Sequential mutations in a nanobody directed at the UPF0382 membrane protein C1782.12c

The target is the UPF0382 membrane protein C1782.12c, a eukaryotic protein; the sequence used may be one domain of it. The binder is a nanobody, and numbering runs sequentially along each chain as shown.

Target sequence: MTIWNVAALTGLLSVGLGAYGSHGLQKRVQDPHLLKSWSTACTYLMFHSLATMAVSLHPVYGKSRWTGPLLITGSCLFSGTIYGLCLLPKGHSLRRILGPLTPIGGLVMLTGWATMLV

Starting nanobody sequence: QVQLVESGGGSVQAGGSLRLSCAASGRTDSLGYEAWFRQAPGKERENVAVIYFSDGDTYYAESVKGRFTISRDNAKNTVYLQMNSLKPEDTAVYYCAAVKDTGFFDYGRDDIDYWGQGTQVTVSS

Here is the predicted structure of the unmutated complex.
Amino acid sequence: MTIWNVAALTGLLSVGLGAYGSHGLQKRVQDPHLLKSWSTACTYLMFHSLATMAVSLHPVYGKSRWTGPLLITGSCLFSGTIYGLCLLPKGHSLRRILGPLTPIGGLVMLTGWATMLV
Amino acid sequence: QVQLVESGGGSVQAGGSLRLSCAASGRTDSLGYEAWFRQAPGKERENVAVIYFSDGDTYYAESVKGRFTISRDNAKNTVYLQMNSLKPEDTAVYYCAAVKDTGFFDYGRDDIDYWGQGTQVTVSS
Repeated sequence: MTIWNVAALTGLLSVGLGAYGSHGLQKRVQDPHLLKSWSTACTYLMFHSLATMAVSLHPVYGKSRWTGPLLITGSCLFSGTIYGLCLLPKGHSLRRILGPLTPIGGLVMLTGWATMLV
Repeated sequence: QVQLVESGGGSVQAGGSLRLSCAASGRTDSLGYEAWFRQAPGKERENVAVIYFSDGDTYYAESVKGRFTISRDNAKNTVYLQMNSLKPEDTAVYYCAAVKDTGFFDYGRDDIDYWGQGTQVTVSS
């Protein structure tokens, strides 16, 4: 898959998971903080989908082996772990892994943006 | 390092109003958000309202939306829960809760750093 197609997939997932957050998730998750976190995850995933598409068209950064992959992997890690934390039951052992991975995804996204400033 | 003290609980007839207060002391500058939880007899504790200190945004559980309002007085380090149009199903012990500001660590978190002791709210029909 090209980086463009990966970005399109994450954009599609962001829309689908956003619709689920508005209509289906509330039947399963009642905590307003978790519902807000889900919305934040969708927002970051969509913005980085668009950012990666823009990078793929850039004459310099579209050829970078770092910029696009960092933006997309960071946002997938950030948003994906939040989706997991919202859906997993309290006390589930995977929460101990997903919790720390969320900020790592955030740092990977930051690094991807930073590669375009040098 | 942060202590939370709830007040304002009591008994009220259905349709009535109560205002809960949560006074915070200690290193309150380290907090990212506060929330109100409640626990009815025989049920799990549930988050009913949250206020984020960064932007003042508030969010509510569907069961209380439109009836409860969470707010903050920054000068007093006190968070309030205004409960209007109370129903018998709102009867519970209400807890104030606070979470440290940890930036990216805050998203998806459901663990609480500090709890208050709780205050009883009873709504009779």

The structures and the binding outcomes below were all computed; no affinity was measured in the laboratory.

The first round introduced Phe104Leu in CDR3 of the starting design. The binder's Phe104 lay against Phe78, Pro103 and Gly106 of the target. The mutation was evaluated for its effect on binding to the target, and the predicted call was neutral, so the starting design was kept. In the model, Leu104 made only slight contact with target Phe78. Leucine is smaller than phenylalanine but still nonpolar, which may be why the thinner contact carried no predicted cost.

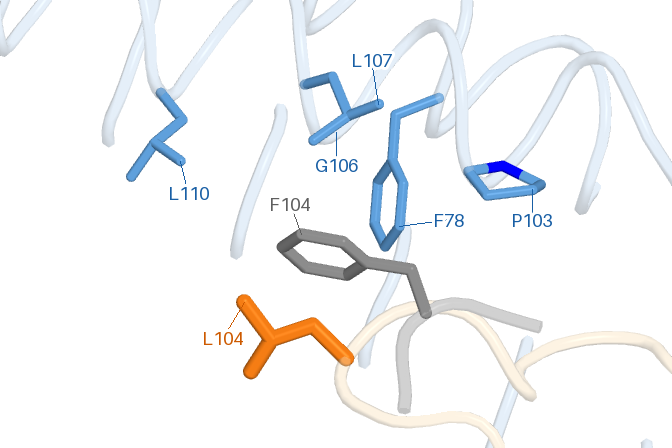
Close-up of Phe104Leu, with the old side chain in gray, the new one in orange and target residues including Phe78, Pro103 and Gly106 in blue. Dashes in these pictures mark polar contacts in a single prediction; the text counts only contacts that most of the models share.

The next round, again from the starting design, tested Arg109Lys, also in CDR3. Arg109 reached the target through its backbone, which hydrogen-bonded to His33. Predicted binding under Arg109Lys was preserved, with no gain to carry forward. Lys109 kept the same backbone hydrogen bond. Since the side chain had no recorded contact and its positive charge was retained, a neutral result is unsurprising.

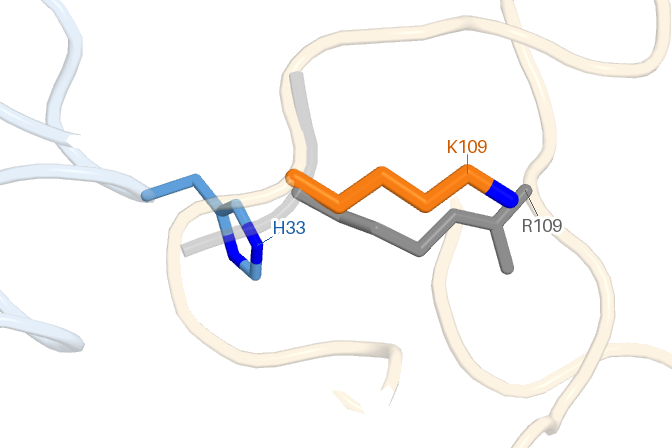
Close-up of Arg109Lys, with target His33 drawn.

Tyr107Leu followed, in the middle of CDR3. Tyr107 of the starting design sat among Thr40, Phe78 and Ile82 of the target. With the mutation introduced, the complex was predicted to be much weaker, and the starting design stayed in place. Leu107 could not be placed with confidence. Leucine is nonpolar but lacks both the aromatic ring and the hydroxyl of tyrosine, and this site probably depends on at least one of them.

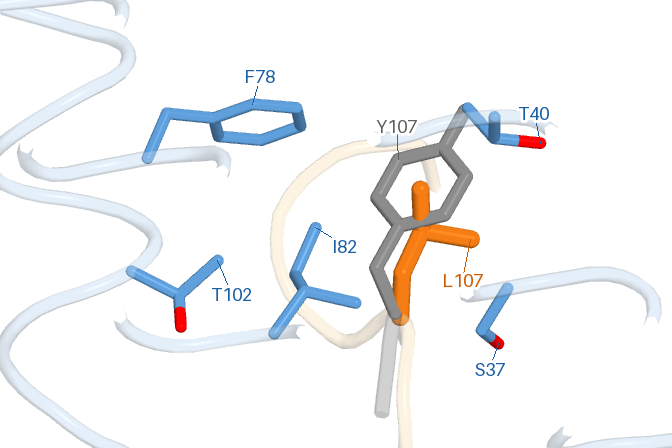
Close-up of Tyr107Leu, with target residues including Thr40, Phe78 and Ile82 drawn.

Asp110Trp was then made in the starting design. Asp110, late in CDR3, formed a salt bridge with target Arg95. The affinity of the variant, set against the best design so far, was predicted to come out behind, and the mutation was dropped. The model gave no reliable position for Trp110. The substitution removed a negative charge that faced a positive one and added a bulky ring system; either change could account for the result.

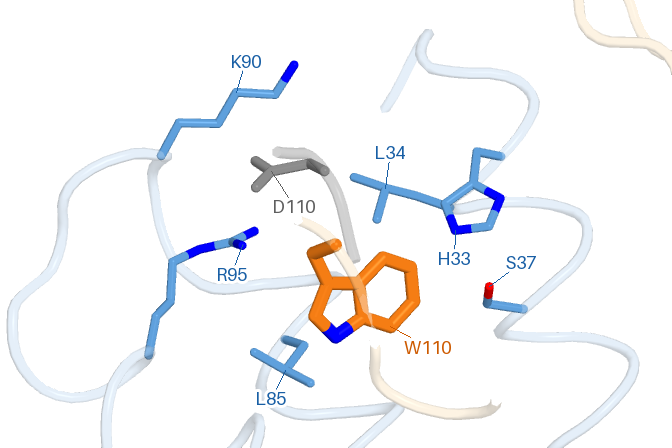
Close-up of Asp110Trp, with target residues including Leu34, Lys90 and Arg95 drawn.

Phe105Val came next, still on the starting design. Phe105, in CDR3, rested against Pro103 of the target. The computed annotation read "probably a worse binder", and Phe105 was retained. Val105 had no dependable placement. Valine is nonpolar but much smaller than phenylalanine, so it may have been too short to cover the proline.

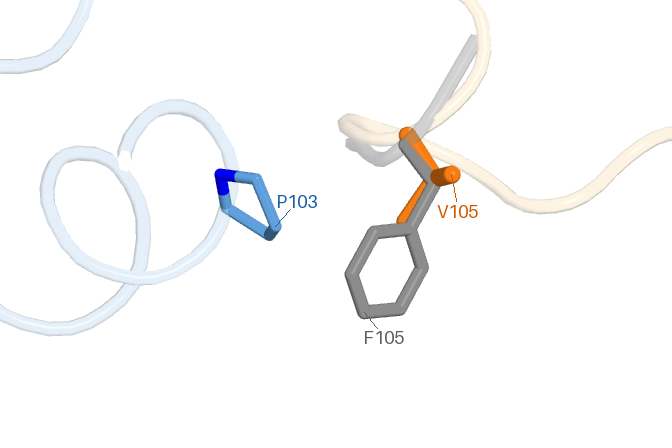
Close-up of Phe105Val, with target Pro103 drawn.

The following round tested Asp106Asn in the starting design. Asp106, at the center of CDR3, hydrogen-bonded to target His33 through its backbone. Binding to the target was predicted to improve, and Asp106Asn was carried forward into the best design so far. Asn106 made the same backbone hydrogen bond. Nearby, Asp110 gained packing against target Arg95, while the backbone hydrogen bond from Arg109 to His33 disappeared. The mutation removed a negative charge at nearly constant size, but the contacts do not clearly explain the gain.

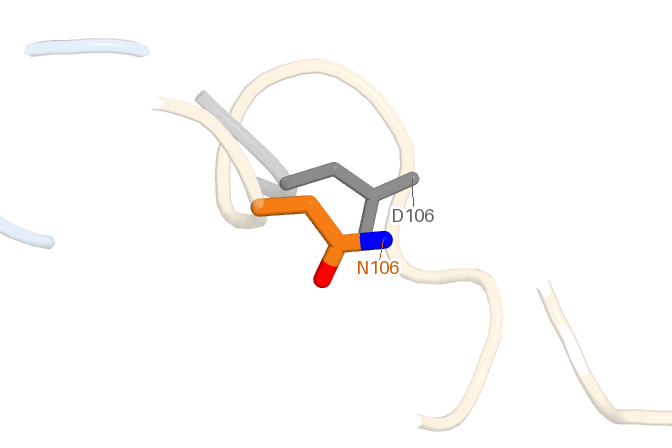
Close-up of Asp106Asn, where no target residue lies close enough to be drawn.

Tyr59Val was added to this improved design. Tyr59, in CDR2, lay against Lys36 of the target. The mutation was evaluated against the best design so far, and the predicted call was favorable, so it too was carried forward. Val59 touched both Pro32 and Lys36, and the binder's Asp57 gained a salt bridge with Lys36, although Val50 no longer touched Pro32. A smaller nonpolar side chain may suit this site by leaving Lys36 accessible to Asp57.

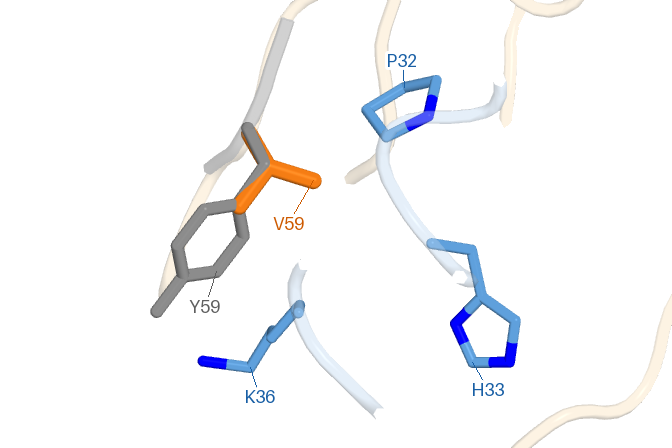
Close-up of Tyr59Val, with target Pro32, His33 and Lys36 drawn.

Position 109 was revisited with Arg109Gln, now alongside Asn106 and Val59. In this design Arg109 only grazed His33 and Leu34 of the target. The complex was predicted to be no different in strength, and arginine was kept. Gln109 regained a backbone hydrogen bond to His33, but the binder's Asp110 moved from Arg95 toward Leu34, close to the like-charged Asp31 of the target. These shifts may have offset one another.

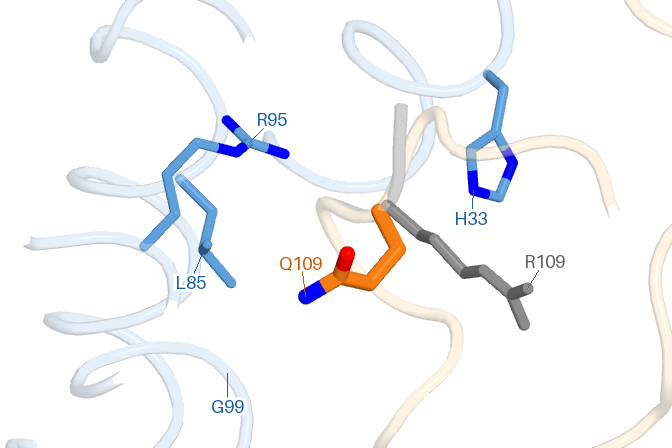
Close-up of Arg109Gln, with target His33, Leu85, Arg95 and Gly99 drawn.

Tyr52Asn changed CDR2 of the same best design. Tyr52 hydrogen-bonded to target His33 and lay against both His33 and Lys36. Predicted binding was severely impaired, and the mutation was not kept. Asn52 had no confident position. Asparagine is polar but small and without a ring, so it probably could not replace the broad contact made by tyrosine.

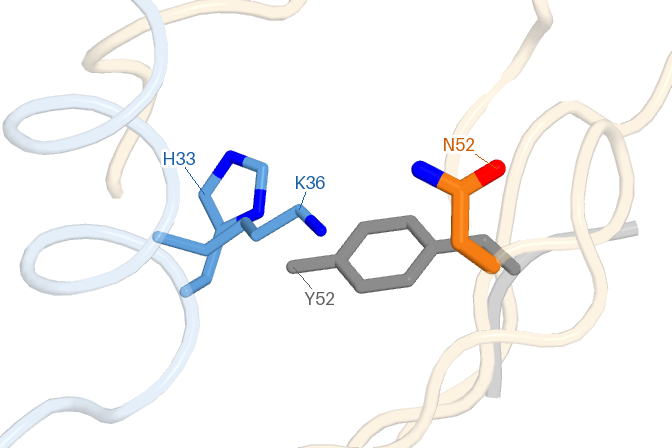
Close-up of Tyr52Asn, with target His33 and Lys36 drawn.

Tyr52Phe addressed the same residue, and so the same contacts with His33 and Lys36, in the same background. The variant was predicted to fall far behind the best design so far, which remained unchanged. Phe52 was not confidently placed either. Phenylalanine keeps the ring and lacks only the hydroxyl, so that group, and probably its hydrogen bond to His33, appears to matter here.

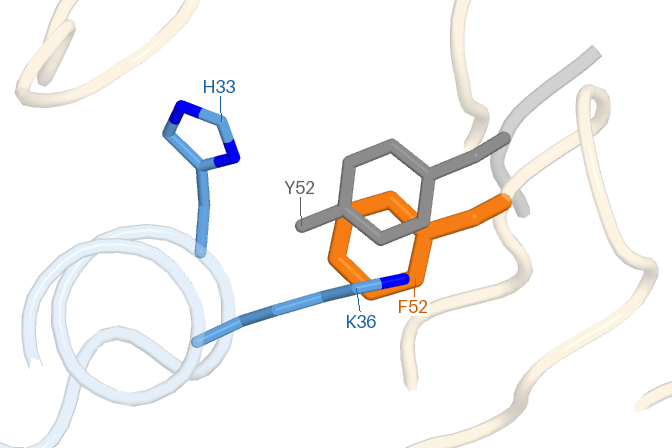
Close-up of Tyr52Phe, with target His33 and Lys36 drawn.

Phe105Leu was the second mutation tried at position 105. In the best design so far, Phe105 lay against Gly99, Pro100 and Pro103 of the target. The prediction was "probably a neutral change", and phenylalanine was kept. Leu105 retained only the contact with Pro103. Leucine is larger than valine, which may explain why it was tolerated here, although Phe105Val had been tested in the earlier starting background.

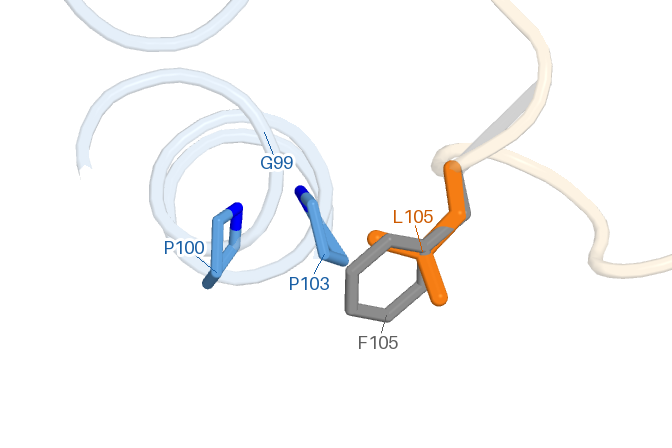
Close-up of Phe105Leu, with target Gly99, Pro100 and Pro103 drawn.

Tyr33Asn moved the work to CDR1. Tyr33 hydrogen-bonded to target His33 and packed against it. When Tyr33Asn was introduced, the complex was predicted to be weaker, and tyrosine stayed. Asn33 held no steady contact with the target. Arg109 regained its backbone hydrogen bond to His33, but Asp110 no longer lay against Arg95. The likeliest reason is the missing aromatic surface beside the histidine.

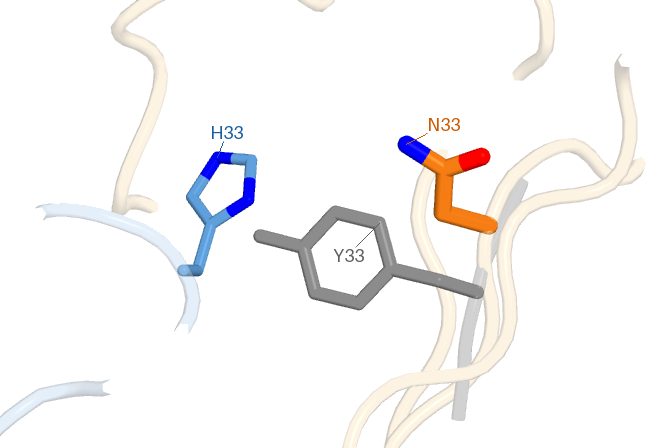
Close-up of Tyr33Asn, with target His33 drawn.

Phe104Glu returned to the position of the first round. Phe104 again faced Phe78, Pro103 and Gly106 of the target. The mutation was evaluated for its effect on binding, and the predicted call was strongly unfavorable; it was discarded. Glu104 touched only Pro103. A charged side chain is poorly suited to nonpolar surroundings, whereas leucine had been tolerated at this position.

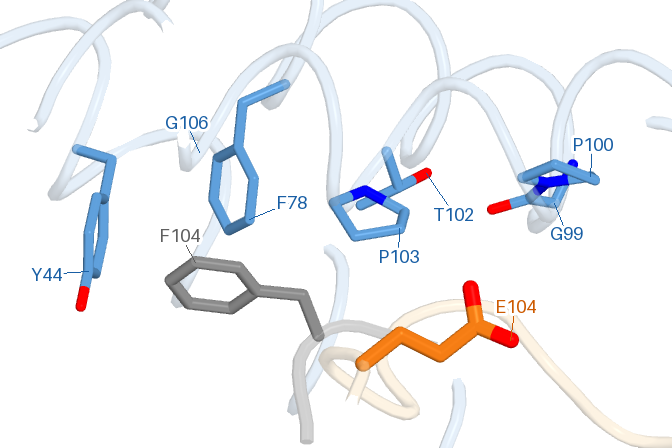
Close-up of Phe104Glu, with target residues including Phe78, Pro103 and Gly106 drawn.

Asp110Ile was then tested in the design carrying Asn106 and Val59. Asp110 both packed against target Arg95 and formed a salt bridge with it. Predicted binding improved, and Asp110Ile joined the best design so far. Ile110 lay against Leu34, Lys90 and Arg95, and Arg109 regained its backbone hydrogen bond to His33. Wider nonpolar contact may have outweighed the lost salt bridge; isoleucine is also far less bulky than the tryptophan tried earlier.

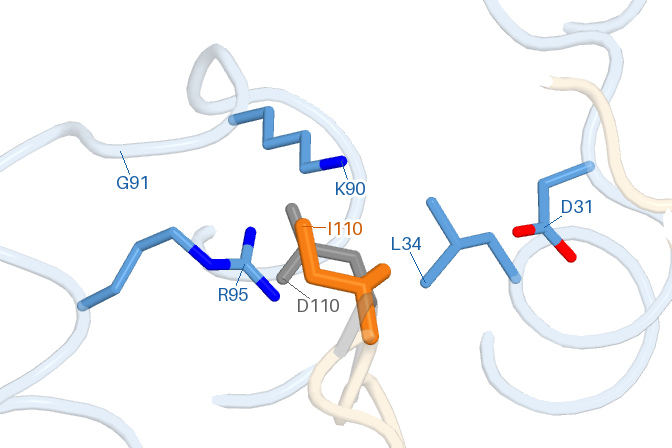
Close-up of Asp110Ile, with target residues including Leu34, Lys90 and Arg95 drawn.

Leu31Ile was made in CDR1 of this updated design. Leu31 had no steady contact with the target. The variant was predicted to be a far worse binder, and it was not carried forward. Ile31 made no steady contact either, yet Phe104 lost Phe78 and Pro103, and Phe105 lost Gly99. The effect seems indirect, and the contacts do not show how it arose.

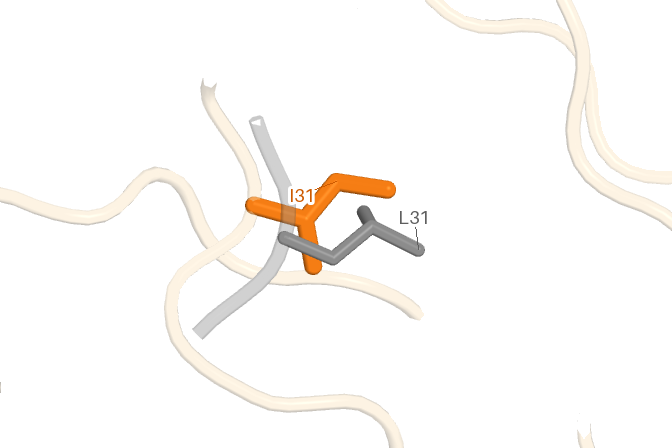
Close-up of Leu31Ile, where no target residue lies close enough to be drawn.

Gly108His was introduced into the same design. Gly108, in CDR3, hydrogen-bonded through its backbone to Ser37 and Arg95 of the target. The variant's affinity was predicted to come out far behind, and glycine was retained. His108 lay against Thr102 instead, and the whole pose shifted, moving Phe104 and Phe105 onto partly different target residues. A bulky side chain probably does not fit where glycine had none.

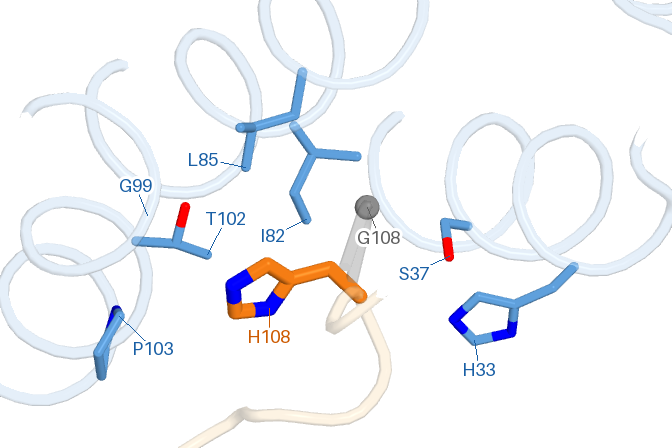
Close-up of Gly108His, with target residues including Ser37, Thr102 and Pro103 drawn.

The best design overall therefore carried Asp106Asn + Tyr59Val + Asp110Ile, and was predicted to bind far better than the starting nanobody.

Final nanobody sequence: QVQLVESGGGSVQAGGSLRLSCAASGRTDSLGYEAWFRQAPGKERENVAVIYFSDGDTVYAESVKGRFTISRDNAKNTVYLQMNSLKPEDTAVYYCAAVKDTGFFNYGRIDIDYWGQGTQVTVSS

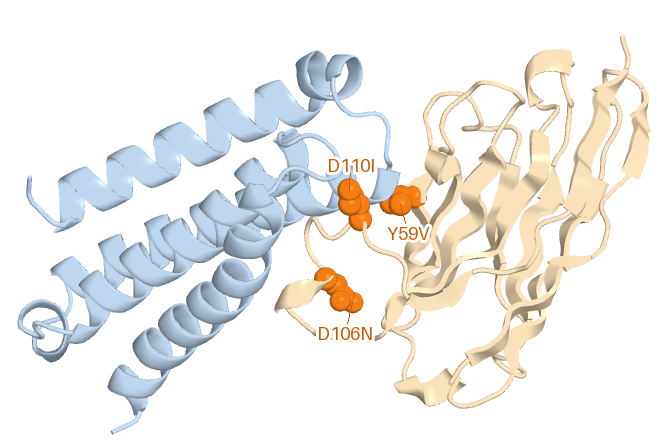
The whole final complex, with the target in pale blue, the binder in pale orange and the side chains that differ from the start shown as orange spheres.

Taken together, the predictions favor a binder that surrounds target His33 and fills the nonpolar helical surface nearby. Tyrosine is favored at positions 33 and 52, and at 52 neither the ring nor the hydroxyl alone sufficed. Tyr107 should be kept against Thr40, Phe78 and Ile82, since leucine was predicted to fail there. Positions 104 and 105 call for sizeable nonpolar side chains: leucine was tolerated at both, while glutamate at 104 and valine at 105 were not. Position 59 favors a small nonpolar residue beside Pro32 and Lys36, and position 110 a medium-sized one near Leu34, Lys90 and Arg95, but not tryptophan. Asparagine is favored over aspartate at 106, for reasons that remain unclear. Position 109 tolerates lysine or glutamine, while Gly108 is best left without a side chain. Leu31 is also best left alone, even though it does not touch the target.